Mutating a minibinder against a Bacteroides DUF6984 protein

The target is a DUF6984 domain-containing protein from Bacteroides, possibly a single domain of it.

Target sequence: MRHPTALEIQLLEELICRSHNTFPLNWKSNLLVSDLSDGGMGSLALHPHGIDDYKEHHWGSQASDCLFDDIDGITVVASLYLDEKGELYELDIWKTNWNPLIDIPITYRDV

Starting binder sequence: QKEIIMSRKEIERFLAKLERHSDILVKQAGITPEAVEQLRQRVLDSLDREEGISPEERKMFESLLEEILELIRIKIAQ

Computed backbone of the complex, before any changes:
């Protein structure tokens, strides 16, 4: 587990804003992340309580999504998933040519 | 050159992404039938090379892949 990067936090803030869900005000300070095995696209397991309990939870719902372009011009889909209790569960990043993600930008658009 | 060889978990995640995002793939990414075939070969190559996949699991992944790609091909034709 590690702390999220500033750009990962900014992307998560955008996805939370789009979701119309309410999360604790301190979600950023308590959040740890782990890289998922997706070939370097940057998908993350989310640990909103700073505890490595991702395997103890299950995918529940998609809260939101957005698009962005990687610096090579390839469209990327980012999706926020919640667990069965409605807590932060996963950031899914899908680069549409299936190659590794180069960078997360600061601007995003609607799907 | 350097193909991405996917583990069992990566194949599962790949197929889930492909199924969940098929509309975006067709409408936003402009996927072609040739690109669909390239995706198919990428998964099959990974199944051939991944040592942790049983013959039964391979057949399951192949069947799922073909179902998802057929739906994508139908969407391309619309």
């Amino acid at each position: 587990m590690r702390h999220p990067t500033a750009l990962e936090i900014q992307l998560l803030e955008e996805l939370i804003c789009r979701s119309h869900n309410t999360f604790p005000l301190n979600w950023k300070s308590n959040l740890l992340v782990s890289d998922l095995s997706d070939g370097g696209m940057g998908s993350l397991a989310l640990h909103p309580h700073g505890i490595d309990d991702y395997k103890e939870h299950h995918w529940g719902s998609q809260a939101s999504d957005c698009l962005f372009d990687d610096i090579d011009g390839i469209t990327v889909v980012a999706s926020l998933y919640l667990d069965e209790k409605g807590e932060l569960y996963e950031l899914d990043i899908w680069k549409t040519n299936w190659n590794p993600l180069i960078d997360i930008p600061i601007t995003y658009r609607d799907v | 050159q350097k193909e991405i060889i996917m583990s069992r978990k990566e194949i599962e995640r790949f197929l889930a992404k492909l199924e969940r995002h098929s509309d975006i793939l067709v409408k936003q990414a402009g996927i072609t039938p040739e690109a669909v075939e390239q995706l198919r070969q990428r998964v099959l190559d990974s199944l051939d090379r991944e040592e942790g996949i049983s013959p039964e699991e391979r057949k399951m992944f192949e069947s799922l892949l073909e179902e998802i790609l057929e739906l994508i091909r139908i969407k391309i034709a619309q």

All structures and binding outcomes here are predicted by computer, not measured.

What happens to the binder with methionine in place of Ile24 and tyrosine in place of Arg42?

Prediction: The candidate ranks worse than the starting design, which remains the incumbent. The binder shifts, and position 24 trades target Val77, Trp94 and Val111 for Leu67, Thr75 and Thr96. Tyr42 finds no lasting partner, and salt bridges to target Asp38 and Asp92 are lost.

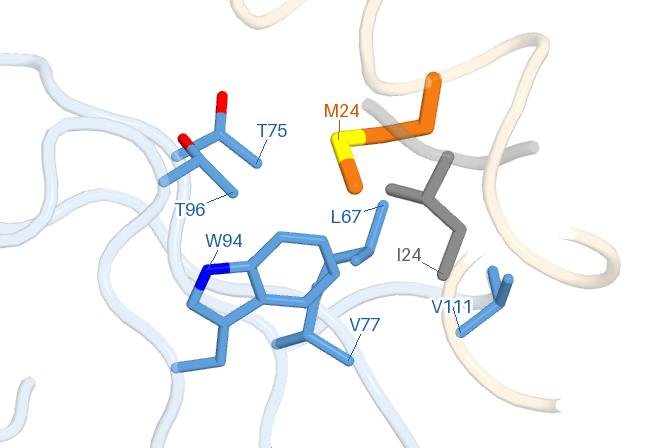
Methionine (new, orange) in place of Ile24 (old, gray), with target residues including Val77 and Trp94 in blue. Throughout, dashed lines are the polar contacts of just the one model drawn; a bond that most other predictions lack is treated as absent in the text.

What about histidine in place of Arg13, valine in place of Phe14 and glutamine in place of Arg42?

Prediction: Predicted binding is weaker, and the binder cannot be placed reliably. Removing Arg13's salt bridges to target Glu90 and Asp92, or Phe14's ring from target Trp98, may contribute.

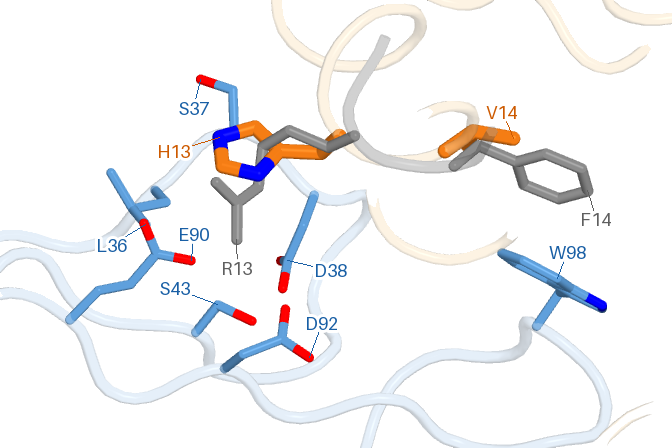
Histidine and valine in place of Arg13 and Phe14, with target Glu90, Asp92 and Trp98.

How does the binder fare with threonine in place of Arg20 and isoleucine in place of Ala29?

Prediction: Predicted affinity is far higher, and this candidate becomes the incumbent. Thr20 only grazes target Tyr81, where arginine rested, but Ile29 reaches target Thr96, whereas alanine had no stable contact. The added packing plausibly explains the gain, though neither mutation is tested alone.

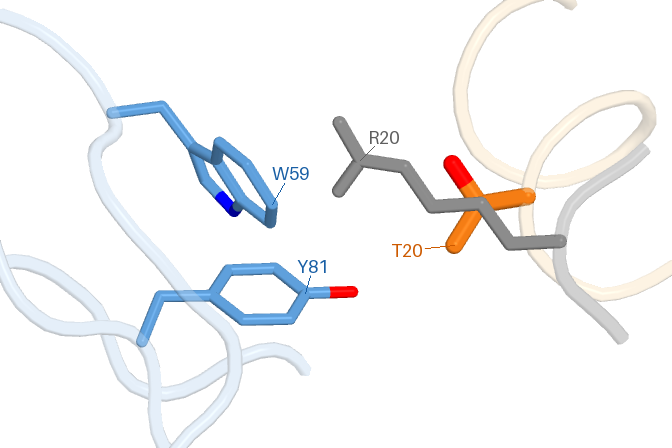
Threonine in place of Arg20, with target Trp59 and Tyr81.

What follows from leucine in place of Glu10, valine in place of Gln28 and phenylalanine in place of Leu39?

Prediction: The candidate ranks far worse. The original side chains meet target Ser37, Val111 and Trp98, respectively, but the new arrangement is too uncertain to reveal a cause.

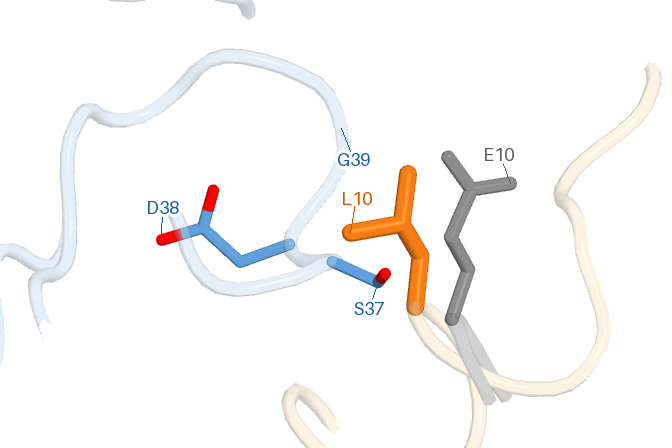
Leucine in place of Glu10, overlaid on the earlier pose, with target Ser37, Asp38 and Gly39.

And phenylalanine in place of Leu18, with arginine in place of Leu39?

Prediction: The modelled interface deteriorates sharply. Both leucines lie against target Trp98. Phe18 stays there, but Arg39 instead hydrogen-bonds to the backbone of target Asn97, and binder Lys17 loses its salt bridge to target Asp38. A charge may suit this nonpolar patch poorly.

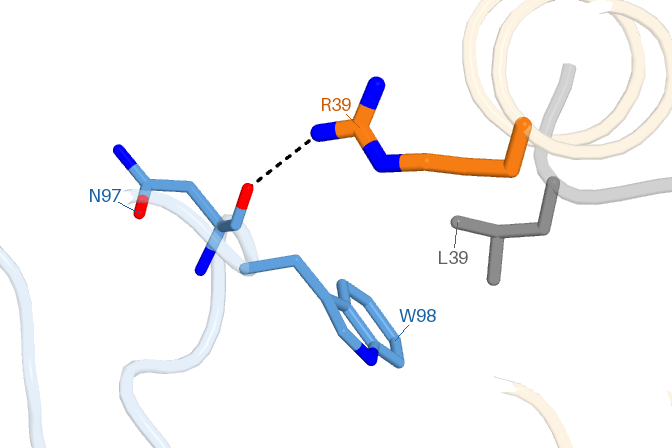
Arginine in place of Leu39, with target Asn97 and Trp98.

What comes of phenylalanine in place of Leu25 and tyrosine in place of Arg42?

Prediction: The pair is predicted to diminish binding. Phe25 keeps target Trp94 and adds Trp98, while Tyr42 gives up arginine's faint contact with target Asn97 and Trp98. These changes do not clearly explain the decline.

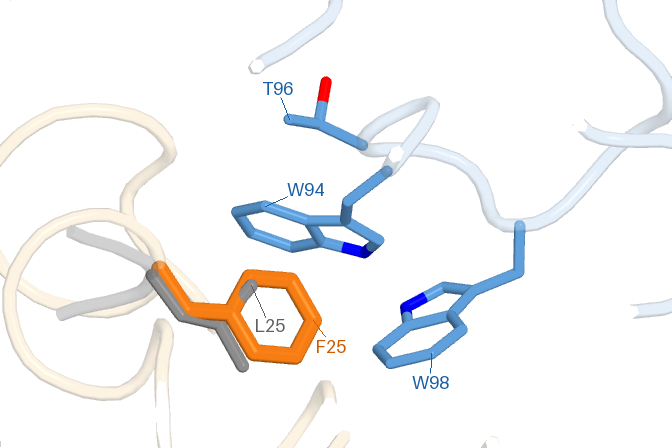
Phenylalanine in place of Leu25, with target Trp94, Thr96 and Trp98.

What if the binder has valine in place of Arg13, phenylalanine in place of Leu18 and leucine in place of Gln28?

Prediction: Predicted affinity is much lower. Val13 loses arginine's packing and its salt bridges to target Glu90 and Asp92. Phe18 keeps target Trp98, Leu28 leaves target Val111, and binder Lys17 parts from target Asp38. Lost charge pairing is a likely contributor.

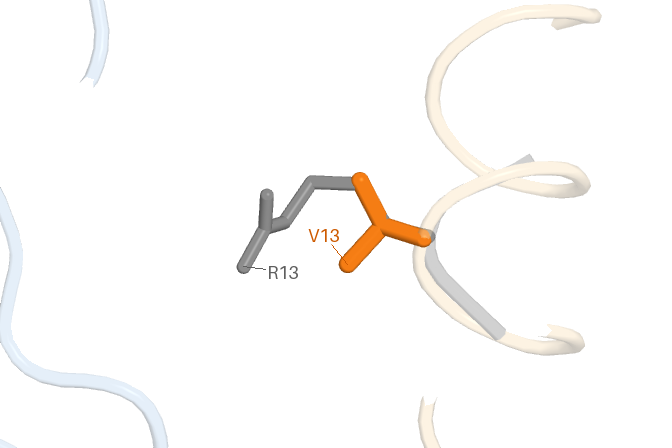
Valine in place of Arg13, with the old binder overlaid on the new pose.

How about isoleucine in place of both Lys9 and Arg13, with arginine in place of His21?

Prediction: This candidate ranks worse. Ile9 removes a positive charge near target Lys55, and Arg21 turns histidine's hydrogen bond with target Asp92 into a salt bridge. These apparently fail to offset the loss of Arg13's salt bridges and of binder Lys17's link to target Asp38.

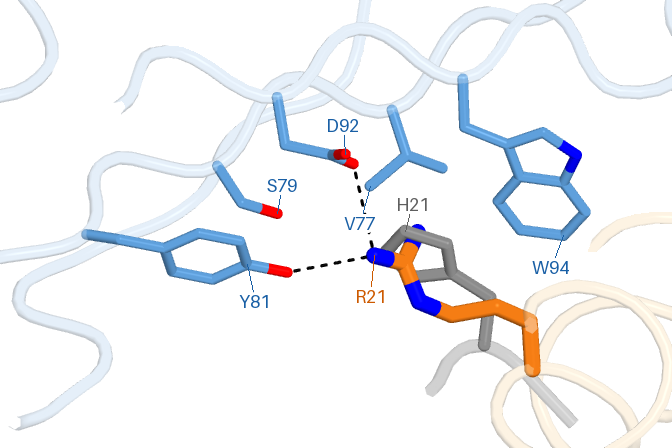
Arginine in place of His21, with target Tyr81, Asp92 and Trp94.

What results from lysine in place of Glu3, arginine in place of Thr20 and glutamate in place of Ile76?

Prediction: The modelled interface improves, and all three mutations are carried forward. The restored Arg20 lies against target Tyr81 and pairs with Glu90, although binder Arg13 loses its bridge to target Asp92. Positions 3 and 76 have no lasting target contact before or after, so Arg20 is the likeliest contributor, though it is not isolated.

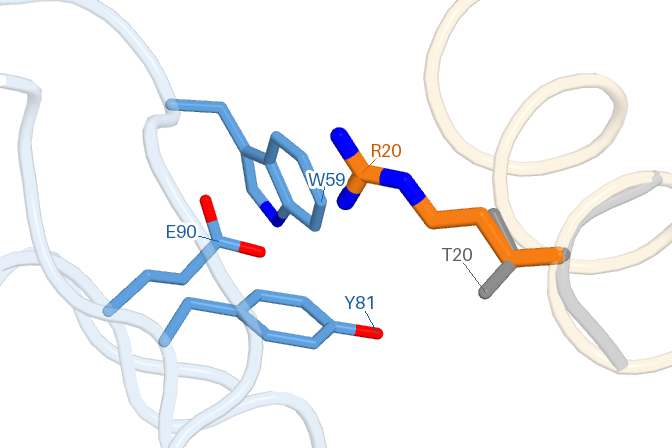
Arginine in place of Thr20, with target Trp59, Tyr81 and Glu90.

What about methionine in place of Phe14, asparagine in place of Ile29 and leucine in place of Arg42?

Prediction: Predicted binding is far weaker. Met14 keeps target Trp98 and adds Met41, but polar Asn29 abandons target Thr75 and Thr96, and Leu42 cannot make arginine's hydrogen bond to the backbone of target Trp98. Binder Arg20 also loses its salt bridge. Any of these losses could matter.

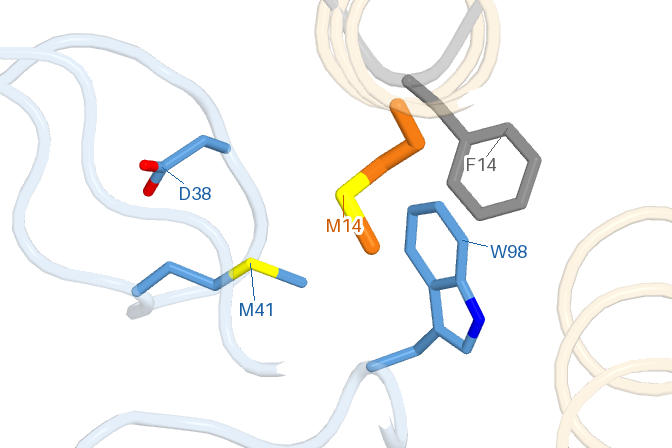
Methionine in place of Phe14, with target Asp38, Met41 and Trp98.

How do lysine in place of Glu10 and histidine in place of Leu25 fare?

Prediction: They rank far worse, with no trustworthy placement of the binder. One reverses a charge beside target Ser37 and the other makes a partner of target Trp94 more polar, either of which might unsettle the interface.

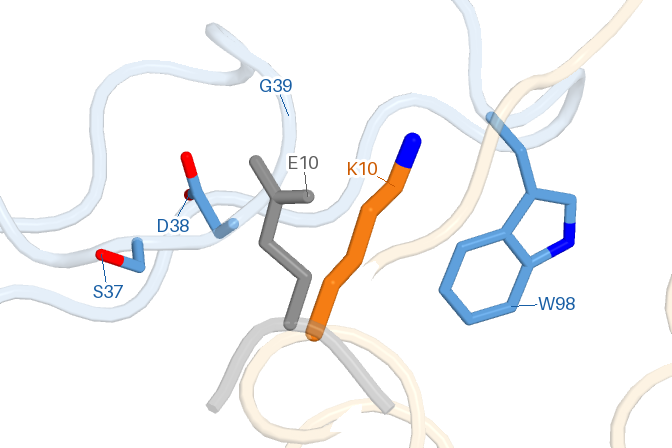
Lysine in place of Glu10, with target Ser37, Asp38 and Trp98.

What happens with arginine in place of Lys17 and glutamate in place of Ile29?

Prediction: Predicted affinity is far lower. Arg17 retains lysine's salt bridges and hydrogen bonds but no longer packs against target Met41 or Trp98. Glu29 loses target Thr75 and Thr96, so reduced packing at both positions may be responsible.

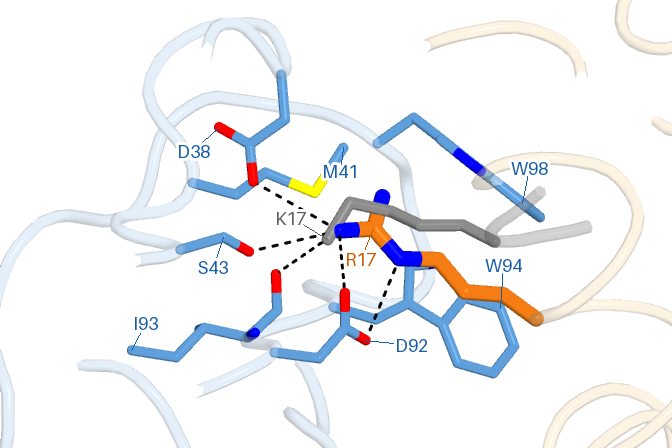
Arginine in place of Lys17, with target Asp38, Met41, Asp92 and Trp98.

And arginine in place of Lys17 together with tyrosine in place of His21?

Prediction: The modelled interface deteriorates greatly. Arg17 loses target Asp38, Met41, Ser43 and Trp98. Tyr21 exchanges histidine's hydrogen bond to target Asp92 for bonds to Gln62, Asp65 and Ser79. The larger side chains may fit less well around Asp92.

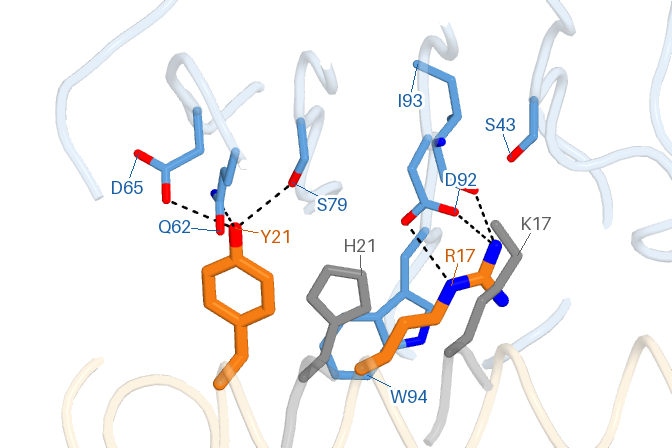
Arginine and tyrosine in place of Lys17 and His21, with target Asp65, Asp92 and Trp94.

What comes of tyrosine in place of Arg13 and valine in place of Ile24?

Prediction: Predicted binding is about the same, and the incumbent stays. Tyr13 keeps target Leu36 and replaces the salt bridge to Glu90 with a hydrogen bond. The smaller Val24 loses target Val77 and Val111 but holds Trp94. The retained contacts may suffice, or opposing effects may cancel.

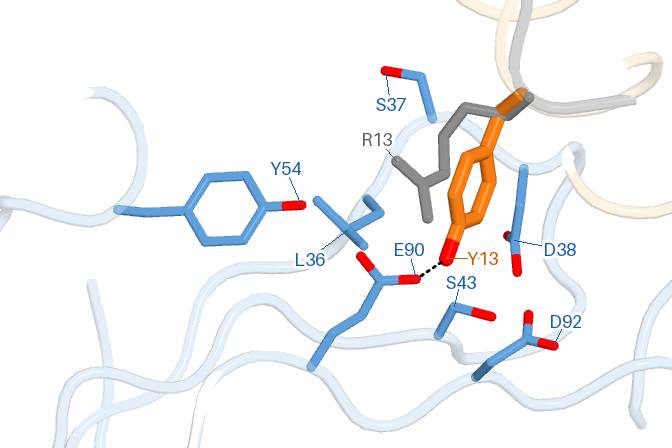
Tyrosine in place of Arg13, with target Leu36, Asp38 and Glu90.

What if the binder has asparagine in place of Phe14 and tyrosine in place of His21?

Prediction: These mutations are predicted to diminish binding greatly. Asn14 still meets target Trp98, adding a hydrogen bond, while Tyr21 again bonds to target Gln62, Asp65 and Ser79 instead of Asp92. The binder shifts and loses packing on target Leu36, Ser37 and Asp38, which may outweigh the new bonds.

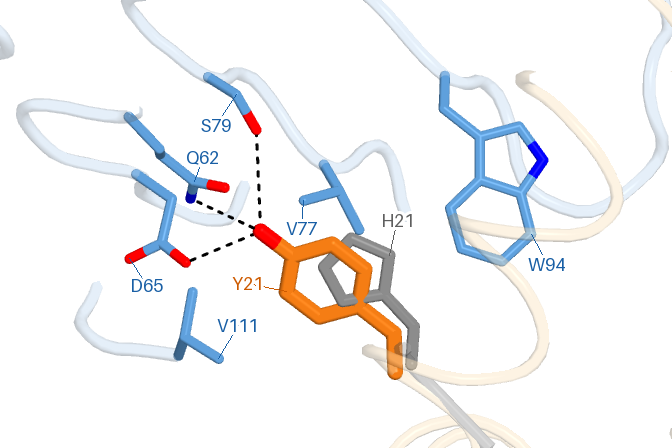
Tyrosine in place of His21, the old binder overlaid on the new pose, with target Gln62, Asp65 and Ser79.

How about tyrosine in place of Phe14 and arginine in place of His21?

Prediction: The candidate ranks far worse. Tyr14 preserves contact with target Trp98, and Arg21 leaves target Asp92 for Asp65 and Ser79. Arginine also featured in a poorer candidate while holding Asp92, so its bulk, or Tyr14's added hydroxyl, may be the difficulty.

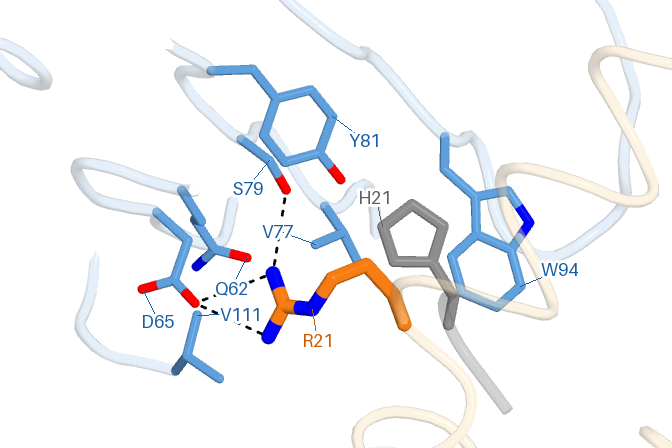
Arginine in place of His21, with target Asp65, Ser79 and Trp94.

Which design ranks best overall?

It has lysine in place of Glu3, isoleucine in place of Ala29 and glutamate in place of Ile76, and its predicted binding is far stronger than the starting design's.

Final sequence: QKKIIMSRKEIERFLAKLERHSDILVKQIGITPEAVEQLRQRVLDSLDREEGISPEERKMFESLLEEILELIRIKEAQ

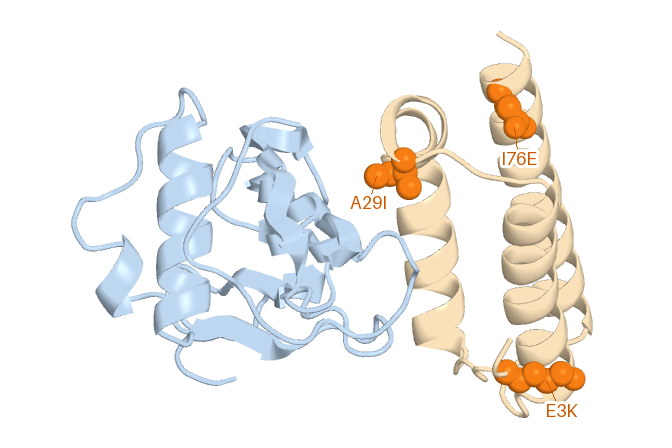
The final complex, target pale blue and binder pale orange, with side chains that differ from the start as orange spheres.

What does this target want from a binder?

The predictions favor a first helix that meets the target's acidic residues with positive and polar side chains. Binder Lys17 bridges target Asp38 and Asp92, binder His21 hydrogen-bonds to that same Asp92, and binder Arg13 and Arg20 pair with target Glu90.

They also favor nonpolar packing: binder Phe14, Leu18 and Leu39 around target Trp98, binder Ile24 and Leu25 on target Trp94, and binder Ile29 against target Thr75 and Thr96. From the second helix, binder Arg42 adds a hydrogen bond to the target's backbone.

Tyrosine at binder position 13 and valine at 24 are tolerated together. The predictions disfavor aliphatic residues at 13, larger ones at 17 or 21, polar ones at 25, 29 or 39, and replacing Glu10, Phe14 or Arg42. Because every candidate combines mutations, these preferences remain inferences.